Mutating a minibinder against adenosylcobinamide kinase

The target is adenosylcobinamide kinase from Actinomycetes, an enzyme of coenzyme B12 biosynthesis. The binding site consists largely of loops, bordered by helices and a strand.

Target sequence: MSAPRRVLITGGVRSGKSTYAERLLWEAPTTYLATGPTRPDDDEWRARVAAHQQRRPSHWSSLESVDVPRALTEIHGPCLLDDVGSWLTSALEESGAWVSDTGEGPRRGDEEPSTPPPPSMPTWHQRYAARADAFVAAIAAFEHDLVIVTNEVGFGLVSPYQSGRLFTDELGRLNQRLARACDDVVLVVAGCPLVIKGEPKNPSGAS

Starting binder, 80 residues: MSSSLSSLSKAEKQREQMYYWLEFLGEMTEKMSEKFVAIILKYGNDGGKGAEEMKKAFAALRKEINAENAEFDAEMDALQ

The predicted pose of the binder on its target:
Amino acid sequence: MSAPRRVLITGGVRSGKSTYAERLLWEAPTTYLATGPTRPDDDEWRARVAAHQQRRPSHWSSLESVDVPRALTEIHGPCLLDDVGSWLTSALEESGAWVSDTGEGPRRGDEEPSTPPPPSMPTWHQRYAARADAFVAAIAAFEHDLVIVTNEVGFGLVSPYQSGRLFTDELGRLNQRLARACDDVVLVVAGCPLVIKGEPKNPSGAS
Amino acid sequence: MSSSLSSLSKAEKQREQMYYWLEFLGEMTEKMSEKFVAIILKYGNDGGKGAEEMKKAFAALRKEINAENAEFDAEMDALQ
């Protein structure tokens, strides 16, 4: 019995990376772990989720969670984590990256008690770093086959927005950490996989 | 008076700007990945004989990336 493998799949939008990831685990009793925020009152969001679910095999199960460390402890078979970018947007939001101590005026005091944080309170960046550490550690400790979908950021595109630069920098750092934790790394371009690290198995249904 | 046009807080603007960037980043990353792989496939299979042409092709790709960054910046500035 071979050891579980971790595979990191990167690429651009509409590269085919999600399709490639799905085929790697197609025949297995896979849990699809969606890491984006949910919008149950949004008809367009619900339609996209439903369309994605109909594309997947009936023997897969689905879980939606931004708390990936906890979700991975509850998954007892192969997992497809889709995707790291969506997780990162939620992690930055939940850490308070956009609720600025540097100028968010009335919000600090209008709707809930606002007190200065104690001198020992972690900054938003420290809160995010702890979340990222737990995320990577949970992935490295996962005891079943794991396929992880992320976005590539290595082509020198630089946002004019501070939030875009922060996202791109942190995603790049996180991708490097994940690549070190994974056995295989694959860049998907125009539906074609390019293996950067390791020797991944051929996808199911490719024959 | 209403805050109609400036209803977004600085935090909300940062979040929306991040999502504008994510859309551009994702589409442009795929475009640049296709060009990158095409360069490797065109020059990478001849035992190193195409190395100088490959370097020139990557330098041209870098200039194209820089031009896309500048064009995005200019478009966003024009919306101010």

The binder's first helix runs from target W98, along the loop containing F155 to Y161, toward target V13 and V189. Its second helix also meets the F155 loop. All structures and effects described here are computed rather than measured, and come from comparing predicted interfaces.

1. With W21H, the binder is predicted to grip the target far less well than the starting design does. In the first helix, W21 lies against target L157, V158, S159 and G164, and hydrogen-bonds to T168 and the G164 backbone. Histidine is aromatic but probably too small to fill this space. The variant has no reliable modelled placement, so W21 stays.

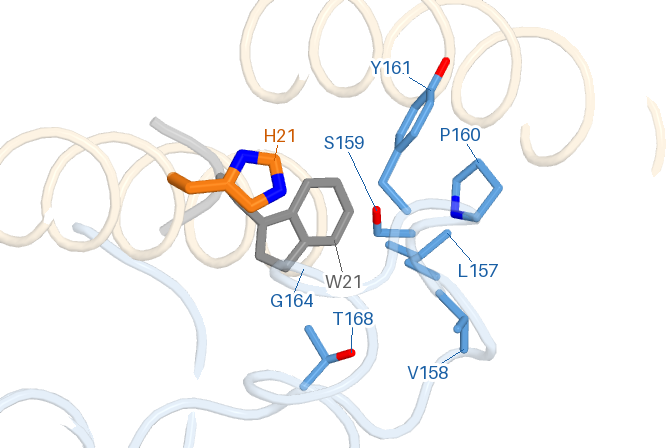
W21H near target L157, S159, G164 and T168, with the old side chain gray, the new one orange and target residues blue. Each close-up shows one of several predicted models, with close polar atoms joined by dashes; the description keeps to bonds found in a majority of the models.

2. The pair W21D and G26K is predicted to underperform the starting design by a wide margin. Aspartate puts a charge where the large ring sat. Lysine adds bulk where G26, also in the first helix, forms a backbone-to-backbone hydrogen bond with target V13. Either could be disruptive, but the complex is too uncertain to show new contacts. Neither is kept.

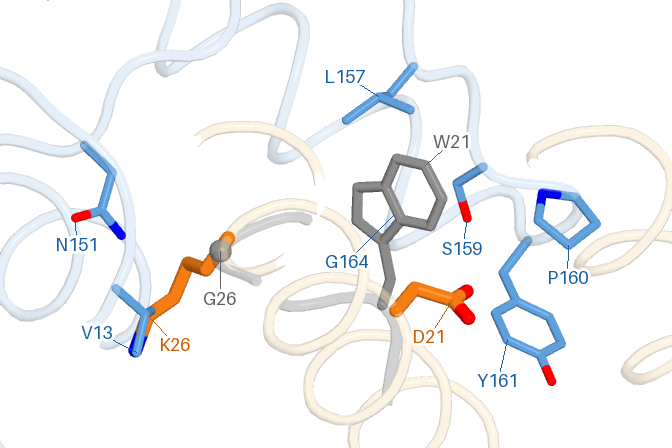
W21D and G26K, overlaid on the earlier design's pose, near target V13, L157 and G164.

3. Here W21Q is examined, and predicted binding is greatly diminished. Glutamine can donate a hydrogen bond, as tryptophan does, but offers no broad ring to target L157 through S159. No dependable binding arrangement emerges, which suggests that hydrogen bonding alone is insufficient here. The starting design stands.

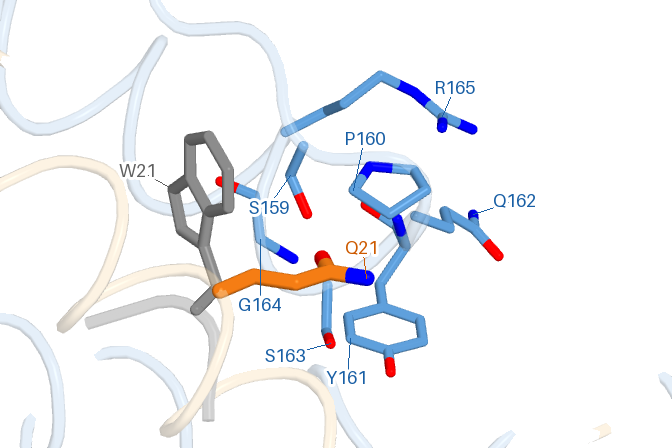
W21Q, overlaid on the earlier design's pose, beside target S159 through R165.

4. The variant carrying Y19N and M28I has much lower predicted affinity. In the first helix, Y19 only grazes target T89, while M28 rests on target L157. Asparagine suits helices poorly, and branched isoleucine may fit less readily than flexible methionine. These remain possibilities, since the variant cannot be placed reliably. Both mutations are dropped.

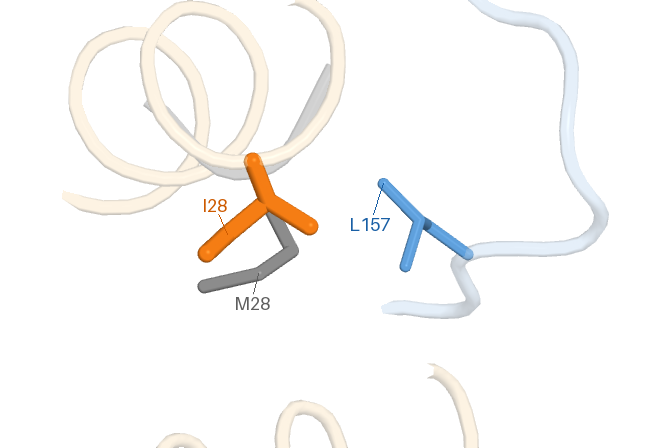
M28I beside target L157.

5. If Q80F is applied, predicted binding goes up. Q80, at the binder's C-terminus, has no consistent target contact, whereas phenylalanine just brushes target Y161. Elsewhere, binder I65 gains contact with target L157, and binder N69 loses its hydrogen bond to the target G156 backbone. Pairing aromatic rings may help, though so light a touch hardly explains the gain. This becomes the best design so far.

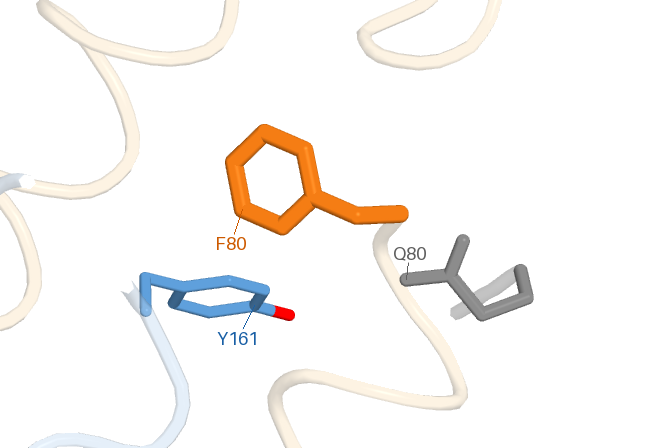
Q80F beside target Y161, with the old binder overlaid on the new pose.

6. M32W with F36Y is expected to lower affinity relative to the best design so far. Both first-helix positions lie against target F155 before and after mutation, so the contacts do not explain the loss. The added bulk or polar groups may suit that nonpolar ring less well. The pair is set aside.

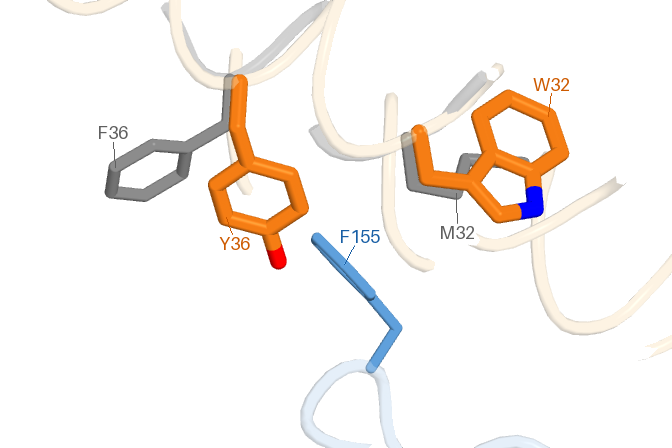
M32W and F36Y beside target F155.

7. With Q17F, the binder's modelled grip is far weaker. Q17, in the first helix, rests on target Y161, and phenylalanine also reaches P106, S163 and G164. Other contacts appear, including a salt bridge from binder E23 to target R14. However, binder Q14 and M18 lose backbone hydrogen bonds to target S163, and binder W21 leaves target L157. The ring may gain its contacts at its neighbors' expense, and Q17 stays.

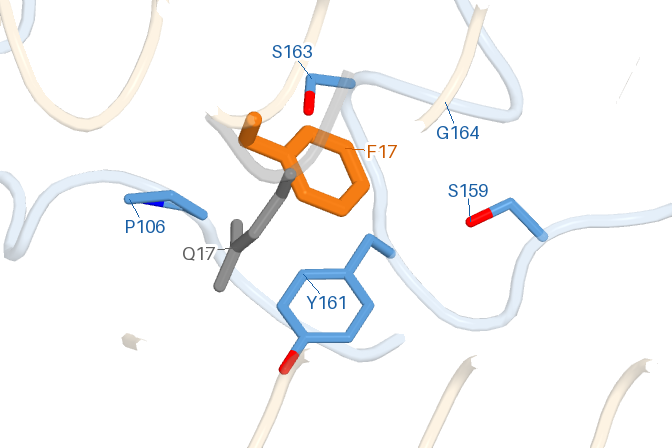
Q17F among target P106, Y161, S163 and G164.

8. Together, G26I and E30I are predicted to fall far short of the best design so far. Binder G26 bonds to the backbone of target V13. One turn along, E30 contacts target G12 and S15 and hydrogen-bonds to the A190 backbone. Isoleucine could crowd the first site and has no polar group for the second. No trustworthy pose is available to check this, and both are rejected.

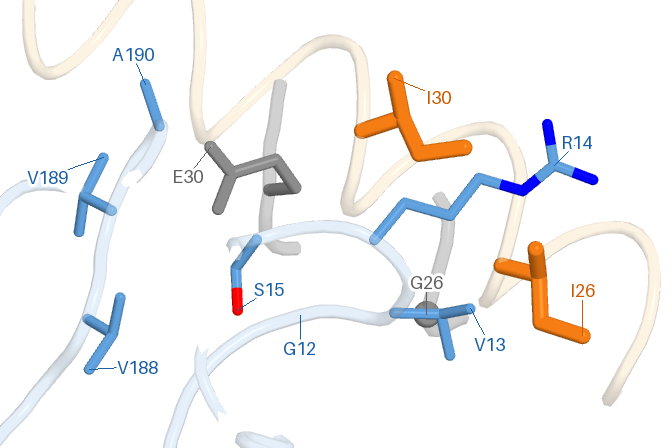
G26I and E30I near target G12 through S15 and V188 through A190.

9. Next come W21N and R62V, which sharply diminish predicted binding. Binder R62, in the second helix, has no stable target contact at this stage, and the variant's placement is uncertain. Given the first and third steps, losing the tryptophan ring is the likelier cause, although R62V is not tested alone. Neither is carried forward.

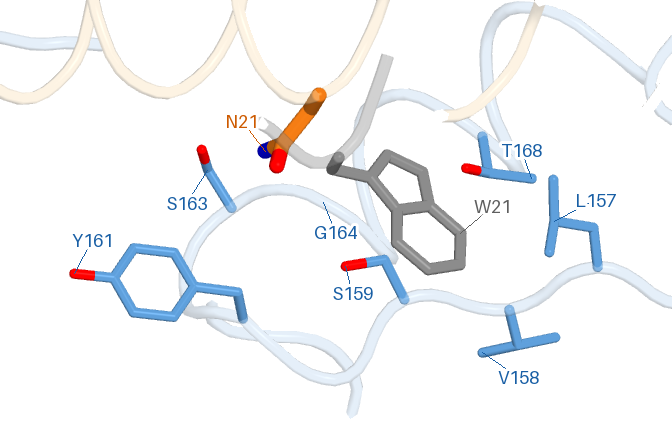
W21N near target L157, V158, G164 and T168.

10. For the variant with Q14L and S33F, computed affinity is much lower. Binder Q14 lies against target W98 and has a backbone hydrogen bond to S163. Farther along the first helix, S33 sits against target F155 and V189. Leucine removes a polar amide, and phenylalanine may overfill the serine's space. The binder takes no convincing position, the two effects cannot be separated, and both mutations are discarded.

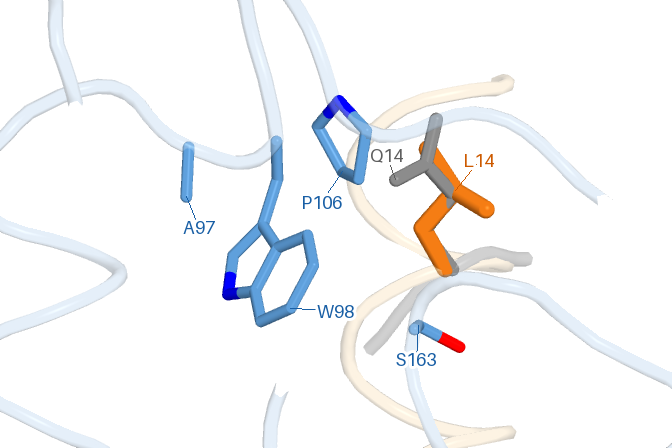
Q14L near target A97, W98, P106 and S163.

11. If M32F and D73W are applied, binding is predicted to rise. Binder F32 keeps methionine's contact with target F155. In the second helix, D73 touched only target P160, whereas tryptophan covers S159 as well and hydrogen-bonds to the V158 backbone. Binder M76 also gains contact with target P160. Fuller coverage of this loop plausibly helps, though either mutation may contribute. Both enter the best design so far.

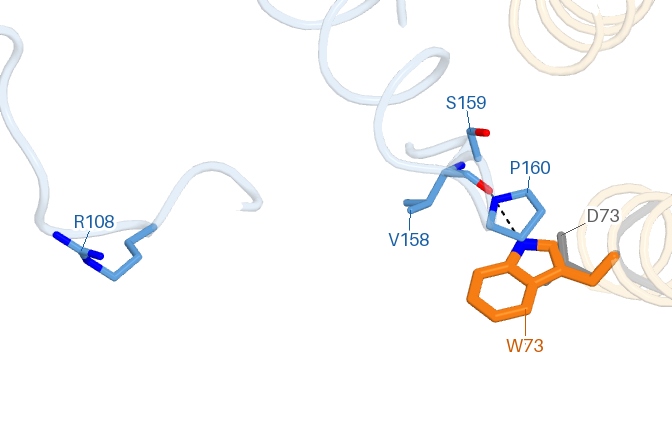
D73W near target R108, V158, S159 and P160.

12. R15K with T29M, both in the first helix, is expected to reduce affinity. Lysine preserves the salt bridge to target E93 but loses arginine's contact with W98. Methionine spreads along target E152 to F155, giving up threonine's contact with G12 and hydrogen bond to the E152 backbone. Binder E30 also trades target S15 and its A190 hydrogen bond for contact with target R14. The new packing may not repay the lost bonds, and the pair is dropped.

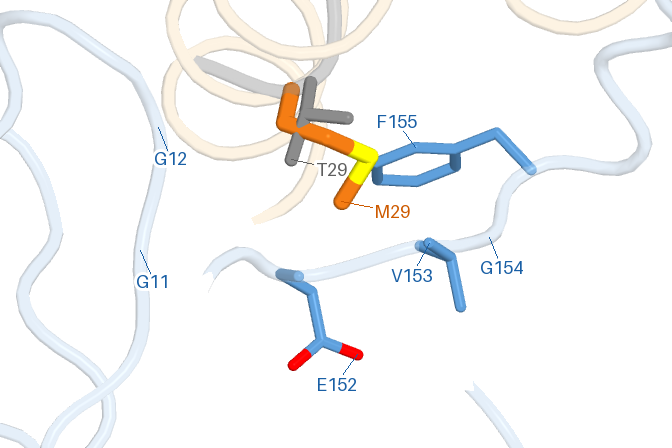
T29M near target G11, G12 and E152 through F155.

13. With E34D and V37M, the binder is predicted to hold the target far less tightly. Late in the first helix, the shorter aspartate scarcely reaches target V189 and A190, where glutamate packed, and methionine loses valine's faint contact with V189. Binder E30 changes partners as in the previous step, and binder E27 loses a salt bridge to target R14. These indirect losses may matter most. Neither mutation is kept.

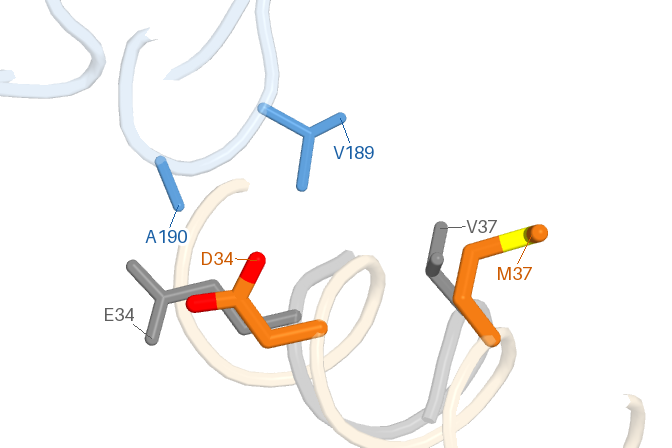
E34D and V37M beside target V189 and A190.

14. Q17M is predicted to underperform the best design so far by a large margin. Methionine still rests on target Y161, and binder W21 and L22 gain contacts. Yet binder A11 leaves target W98, binder F72 leaves target P160, and binder Q14 again loses its backbone hydrogen bond to target S163. Both nonpolar replacements of Q17 seem to unsettle the surrounding fit, so glutamine remains.

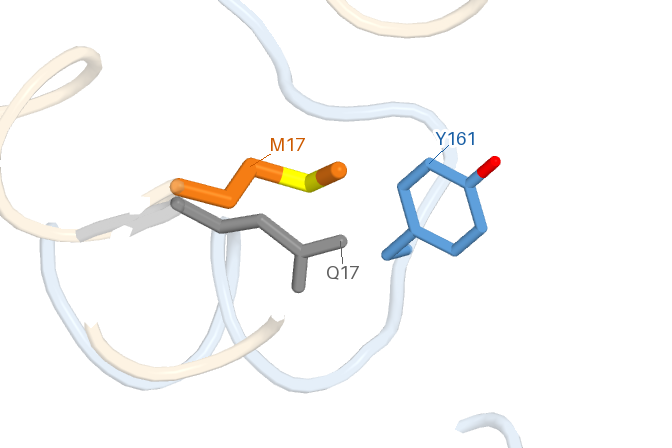
Q17M beside target Y161, with the old binder overlaid on the new pose.

15. Here L22K and E34V are examined, and predicted binding is enhanced. In the first helix, lysine retains leucine's contact with target F167 and adds G85 and T89, plausibly through its longer reach. Binder V34 only skims target V189 and A190, so close packing there appears dispensable. The contacts point toward lysine as the contributor, but no variant isolates it. Both are kept.

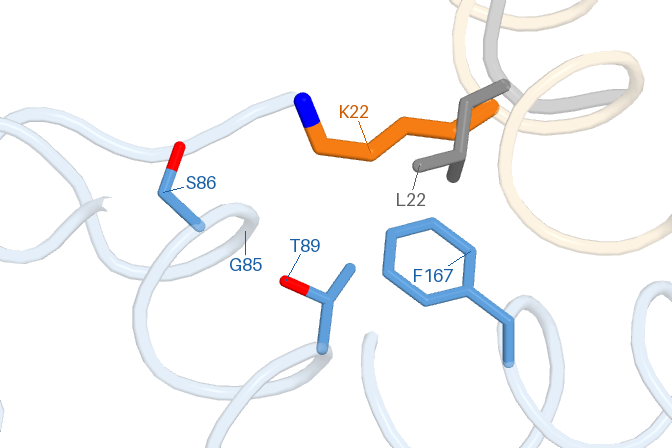
L22K among target G85, S86, T89 and F167.

The best design overall carries L22K, M32F, E34V, D73W and Q80F. It ranks far above the start in predicted binding, and its interface is modelled with confidence.

Final sequence: MSSSLSSLSKAEKQREQMYYWKEFLGEMTEKFSVKFVAIILKYGNDGGKGAEEMKKAFAALRKEINAENAEFWAEMDALF

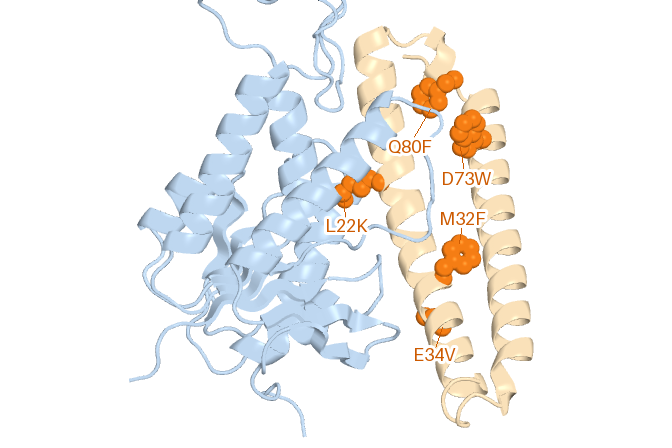
The final complex, with the target pale blue, the binder pale orange and side chains that differ from the start as orange spheres.

The predictions favor a binder anchored by tryptophan at position 21, against target L157 to S159 and G164, with glutamine at 17 beside target Y161. They also favor phenylalanine at 80 and, on evidence from paired mutations, phenylalanine at 32 against target F155, tryptophan at 73 over target P160, and a long lysine at 22 near target F167. Less directly, they support keeping the binder's small G26 and S33, its hydrogen-bonding Q14, T29 and E30, and its salt bridges from R15 and E27. The changes to avoid are smaller polar residues at 21, nonpolar ones at 17, and probably any added bulk that gains packing at the cost of hydrogen bonds involving the backbone.